# Residue replacements in an antibody Fv modelled against an ArsR family regulator

The starting design was an antibody Fv that sat across helices and adjoining loops of its target, an ArsR family transcriptional regulator from Pseudomonadota. All structures and binding effects here were model predictions and may differ from what experiments would show.

Target sequence: MDTEDTIAVLSAIAQPTRLAAFRLLARAEPRGISAGDLARRLDVPQNTLSSHLAVLAQAGLVRGERRSRSIIYRPDLSGVREAVLFLLADCCDGRPEICAPVRDTLSRLCQPDEEACCK

Starting design: VH: EVQLVQSGAEVKKPGSSVKVSCKASGGTSSNYEISWVRQAPGQGLEWMGGIIPIRGMPNYAQKFQGRVTITADESTSTAYMELSSLRSEDTAVYYCARDDLDEDDPGGYFESWGQGTLVTVSS VL: NFMLTQPHSVSESPGKTVTISCTRSSGSIESQYVYWYQQRPGSAPTTVIYRDDERPSGVPDRFSGSIDSSSNSASLTISGLKTEDEADYYCQSDDVYIDRAVFGGGTKLTVL

Binder residues carry the prefix H: (heavy chain) or L: (light chain), and unprefixed residues belong to the target. Numbering is sequential along each chain.

The site was rich in arginine. H:Glu33 formed a salt bridge with Arg27, L:Asp99 with Arg23 and Arg27, and both H:Asp105 and L:Asp94 with Arg41. H:Arg55 hydrogen-bonded to the backbone of Ala26 and Glu29, while CDR-L1 lay along Arg40, Arg41 and Asp43. Nonpolar contacts included H:Met57 with Leu109, L:Val96 with Leu24, and L:Tyr97 with a patch around Ala20.

## 1. H:p.Leu101Gln

Taken on its own, H:p.Leu101Gln in CDR-H3 was predicted to disfavor binding, and it was discarded. The leucine had hydrogen-bonded to Arg31 through its backbone, which glutamine could also do. The variant could not be placed reliably, so the contacts left the loss unexplained.

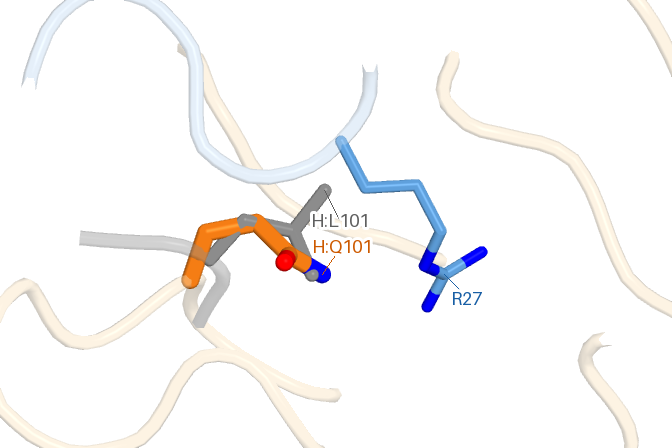
H:p.Leu101Gln near Arg27, overlaid on the reference pose, with the old side chain gray, the new one orange and target residues blue. Only one of the repeated predictions is pictured each time, with dashes for its possible hydrogen bonds; the text counts only contacts that most of the models share.

## 2. L:p.Ser28Asp

Introducing L:p.Ser28Asp into CDR-L1 lowered predicted affinity, leaving the reference unchanged. The serine backbone had hydrogen-bonded to Asp43. The variant's pose was uncertain, but a new carboxylate beside that acidic residue may have been repelled.

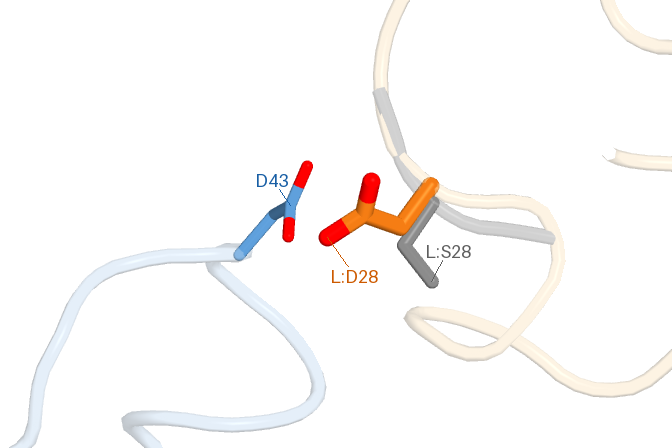
L:p.Ser28Asp beside Asp43, overlaid on the reference pose.

## 3. H:p.Ile54Trp

Modelled binding for H:p.Ile54Trp showed approximate parity with the reference, and isoleucine was retained. This CDR-H2 residue had made no persistent contact. Tryptophan reached Cys117, while the L:Asp94 salt bridge to Arg41 disappeared, possibly offsetting the added packing.

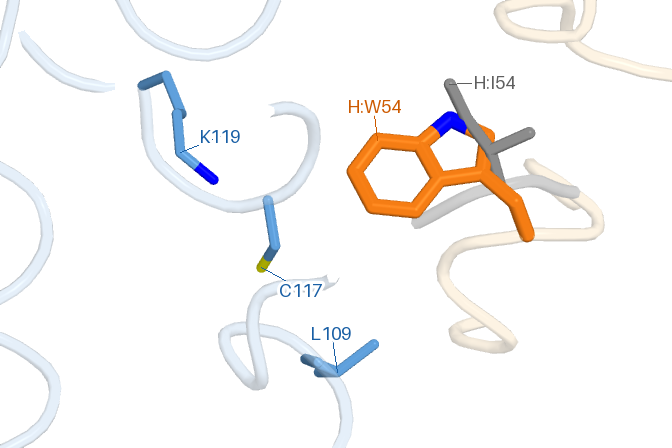
H:p.Ile54Trp with Leu109, Cys117 and Lys119.

## 4. H:p.Met57Gly and L:p.Tyr97Met

Predicted affinity after H:p.Met57Gly and L:p.Tyr97Met stood far below that of the reference, and neither was kept. In CDR-H2, H:Met57 had rested against Leu109. In CDR-L3, L:Tyr97 had covered Pro16, Thr17, Ala20 and Leu42 and hydrogen-bonded to the Leu42 backbone. No dependable pose emerged. Removing one side chain and an aromatic ring plausibly cost packing at both patches, but the effects could not be separated.

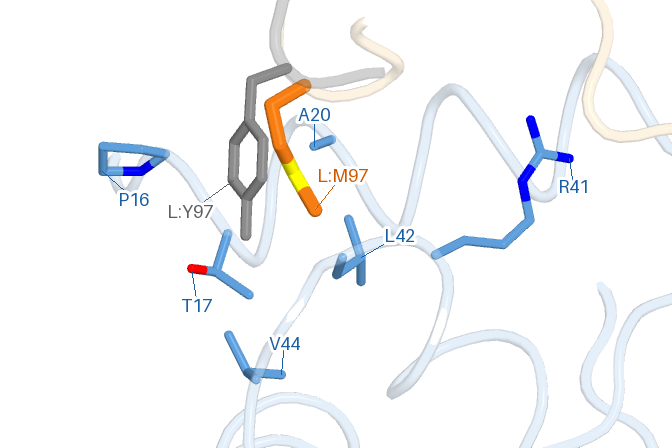
L:p.Tyr97Met near Pro16, Thr17, Ala20 and Leu42, overlaid on the reference pose.

## 5. H:p.Arg55Tyr and H:p.Asp105Leu

With H:p.Arg55Tyr and H:p.Asp105Leu, affinity was expected to decrease, so the reference stood. H:Arg55 in CDR-H2 had bonded to the Ala26 and Glu29 backbone, and H:Asp105 in CDR-H3 had lain against Arg41 in a salt bridge. The variant's placement was unresolved. Tyrosine lacks arginine's array of hydrogen-bond donors and leucine has no charge, so either replacement could have contributed.

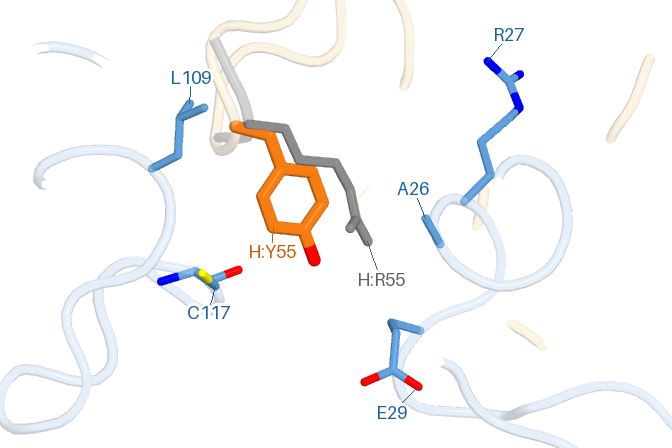
H:p.Arg55Tyr near Ala26, Arg27 and Glu29, overlaid on the reference pose.

## 6. H:p.Asn59Arg and L:p.Asp99Asn

Taken together, H:p.Asn59Arg and L:p.Asp99Asn were predicted to favor binding, and this variant became the reference. In CDR-H2, an asparagine that grazed Arg23 gave way to an arginine near the likewise positive Arg27. In CDR-L3, L:Asn99 packed against Arg23, giving up the aspartate's salt bridges to Arg23 and Arg27. Both changes looked electrostatically unfavorable, so the contacts did not account for the gain.

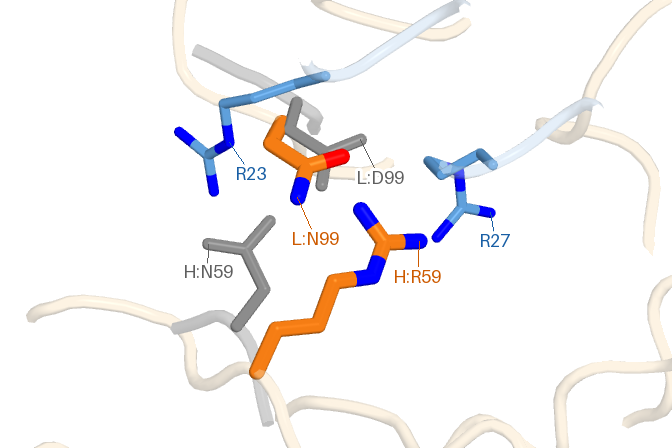
L:p.Asp99Asn and H:p.Asn59Arg with Arg23 and Arg27.

## 7. H:p.Pro106Val

Introducing H:p.Pro106Val into CDR-H3 kept predicted affinity about the same, and the reference was retained. Proline had contacted Ala28 and made a backbone hydrogen bond to Arg41. Valine met both Ala28 and Ile33, but that bond and the H:Asp105 salt bridge to Arg41 were lost, suggesting an even trade of polar contacts for packing.

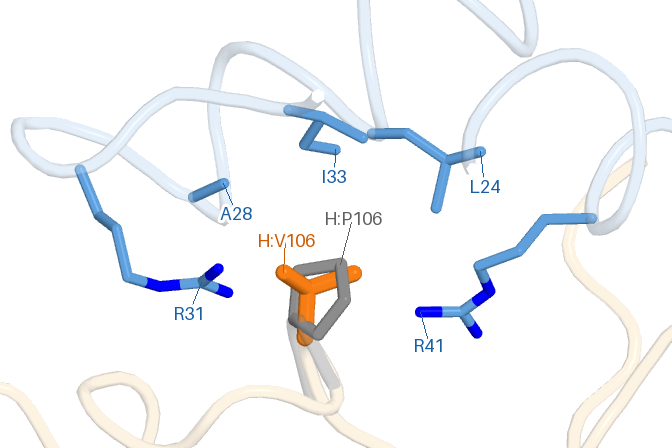
H:p.Pro106Val with Ala28, Ile33 and Arg41.

## 8. L:p.Gly27Arg

Computed binding for L:p.Gly27Arg showed a gain over the reference, and the replacement was carried forward. The CDR-L1 glycine had only brushed Asp43. Arginine lay against that residue and hydrogen-bonded to the Leu42 backbone. Its reach and positive charge probably suited this acidic spot.

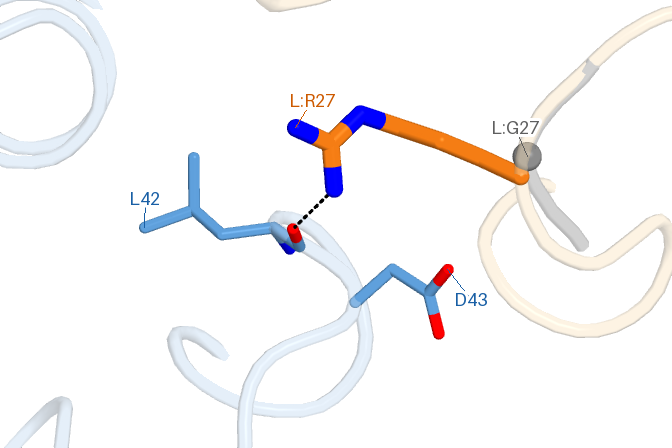
L:p.Gly27Arg with Leu42 and Asp43.

## 9. H:p.Pro106Val and H:p.Gly108Tyr

Predicted affinity after H:p.Pro106Val and H:p.Gly108Tyr stood above that of the reference, and both CDR-H3 replacements were adopted. The proline had by then been in only marginal contact with Ala28 and Arg41, and the glycine had lacked a stable partner. Valine packed against Ala28 and bonded through its backbone to target Arg27, against which the tyrosine also settled. Backbone hydrogen bonds appeared between H:Leu101 and Arg31 and between H:Gly107 and Arg27.

Aromatic rings pack well against arginine, and valine alone had been neutral on an earlier reference. This suggested a role for tyrosine, although it was never tested without valine.

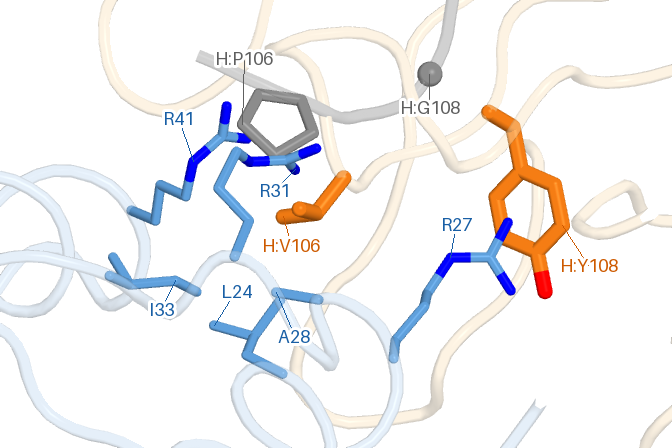
H:p.Pro106Val and H:p.Gly108Tyr with Arg27, Ala28, Arg31 and Arg41.

## 10. H:p.Asp102Pro and L:p.Tyr97Phe

With H:p.Asp102Pro and L:p.Tyr97Phe, affinity was expected to fall sharply, and the pair was dropped. The CDR-H3 aspartate had skimmed Arg31, whereas proline made no lasting contact. Phenylalanine preserved packing against Pro16, Ala20 and Leu42 but lost the hydrogen bond to the Leu42 backbone. L:Arg27 also lost its bond to that backbone, and H:Leu101 its bond to Arg31. The missing hydroxyl, a loop constrained by proline, or both may have been responsible.

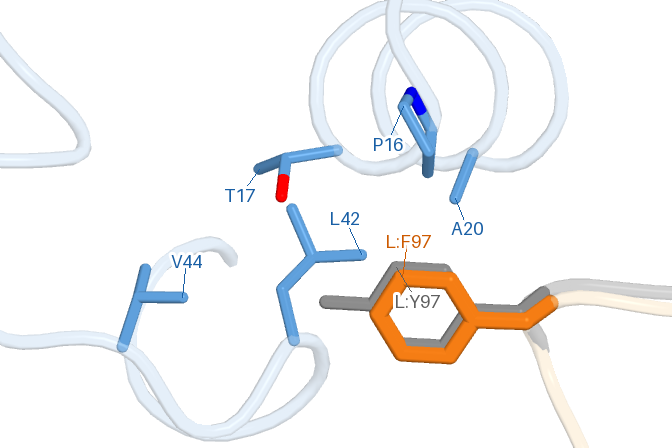
L:p.Tyr97Phe with Pro16, Ala20 and Leu42.

## 11. H:p.Arg55Tyr

Taken on its own, H:p.Arg55Tyr was predicted to disfavor binding strongly, so arginine stayed. Tyrosine exchanged hydrogen bonds to the Ala26 and Arg27 backbone for packing against Leu109. The backbone bonds of H:Leu101 to Arg31 and H:Gly107 to Arg27 vanished, and H:Arg59 no longer sat near Arg27. By donating hydrogen bonds to backbone carbonyls, H:Arg55 had probably helped position the neighboring loop as well as its own.

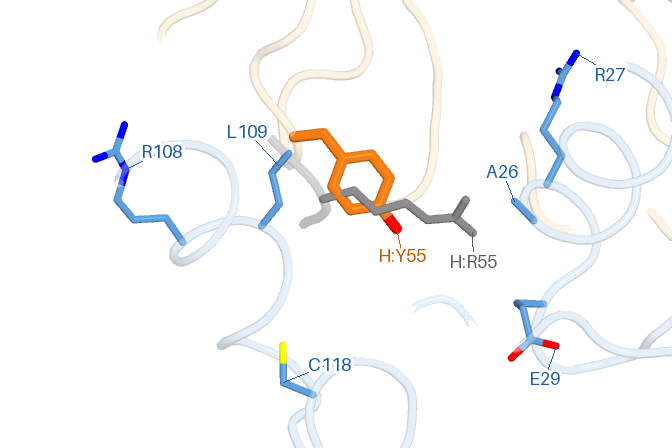
H:p.Arg55Tyr with Ala26, Arg27 and Leu109.

## 12. H:p.Gly56Glu and H:p.Leu101Glu

Modelled binding for H:p.Gly56Glu with H:p.Leu101Glu showed a large loss relative to the reference, and neither was retained. Position H:56 in CDR-H2 made no consistent contact before or after. H:Leu101 had packed against Arg27 and bonded to Arg31, and glutamate did neither. Arg27 also lost its hydrogen bonds with H:Arg55 and H:Gly107 and its salt bridge with H:Asp99. Alongside variant 1, this suggested a preference for a nonpolar residue at H:101, although replacing the flexible glycine may also have mattered.

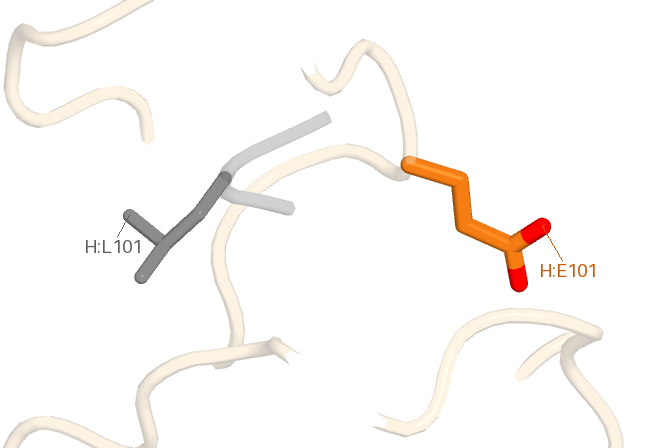
H:p.Leu101Glu, with the reference overlaid on the variant's pose and no target residue near enough to draw.

## 13. H:p.Ile54Leu

Introducing H:p.Ile54Leu left predicted affinity roughly level, and the reference was unchanged. Leucine made glancing contact with Cys118, where isoleucine had held no steady partner. As with tryptophan, the result suggested a tolerant, peripheral position.

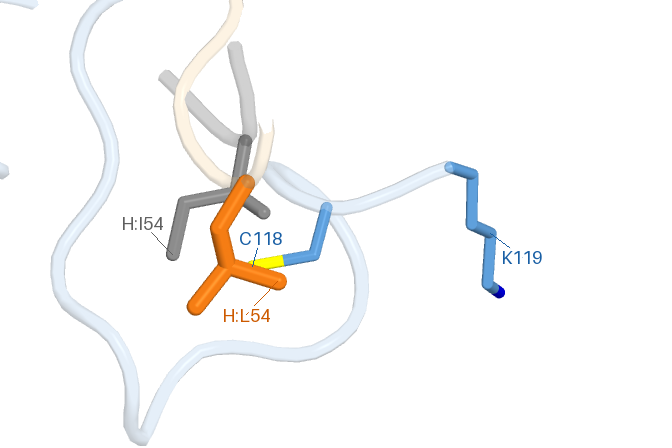
H:p.Ile54Leu with Cys118 and Lys119.

## 14. L:p.Gln32Asn

Predicted affinity after L:p.Gln32Asn stood above that of the reference, and the replacement was kept. The shorter CDR-L1 amide preserved hydrogen bonds to the backbone and side chain of Arg41, while H:Asp105 gained a salt bridge with Arg40. Asparagine may have allowed a closer fit while making the same bonds with less flexibility.

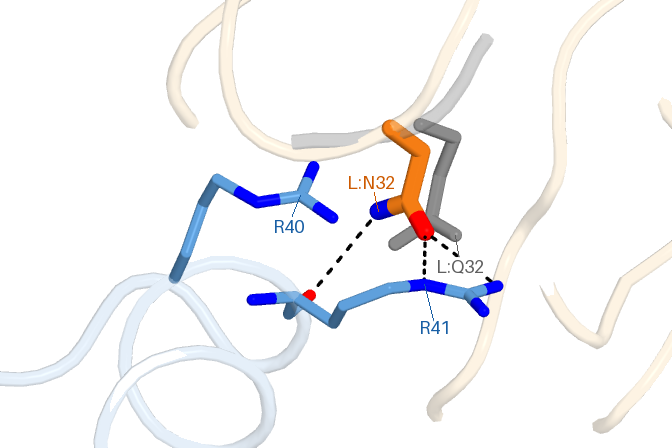
L:p.Gln32Asn with Arg40 and Arg41.

## The resulting design and the target's preferences

Variant 14 was the best overall, with predicted binding far better than that of the starting design and an interface modelled with moderate confidence. It carried H:p.Asn59Arg, H:p.Pro106Val, H:p.Gly108Tyr, L:p.Gly27Arg, L:p.Gln32Asn and L:p.Asp99Asn.

Final design: VH: EVQLVQSGAEVKKPGSSVKVSCKASGGTSSNYEISWVRQAPGQGLEWMGGIIPIRGMPRYAQKFQGRVTITADESTSTAYMELSSLRSEDTAVYYCARDDLDEDDVGYYFESWGQGTLVTVSS VL: NFMLTQPHSVSESPGKTVTISCTRSSRSIESNYVYWYQQRPGSAPTTVIYRDDERPSGVPDRFSGSIDSSSNSASLTISGLKTEDEADYYCQSDDVYINRAVFGGGTKLTVL

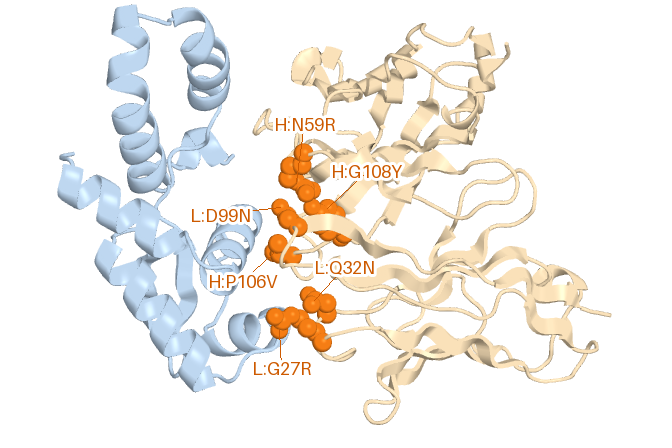
The final complex, with the target pale blue, the binder pale orange and side chains differing from the start as orange spheres.

Around target Arg27, the predictions favored arginine at H:55 for bonding to the backbone, leucine at H:101, and valine at H:106 together with tyrosine at H:108 for packing. H:Arg59 and L:Asn99 were favored as a pair, for unclear reasons. Along Arg40 to Asp43, a short amide was preferred at L:32 and arginine at L:27. Carboxylates at H:33, H:99, H:105 and L:94 paired with target arginines, though none was tested alone. H:Met57 and L:Tyr97 covered nonpolar patches, with evidence for their importance coming only from paired replacements.

The predictions argued against polar or acidic residues at H:101, aspartate at L:28 beside Asp43, and tyrosine at H:55, while the replacements at H:54 offered no advantage. Despite the site's many arginines, no variant that added acidic residues improved predicted binding. The favored designs instead combined packing against those arginines with hydrogen bonds to the target backbone.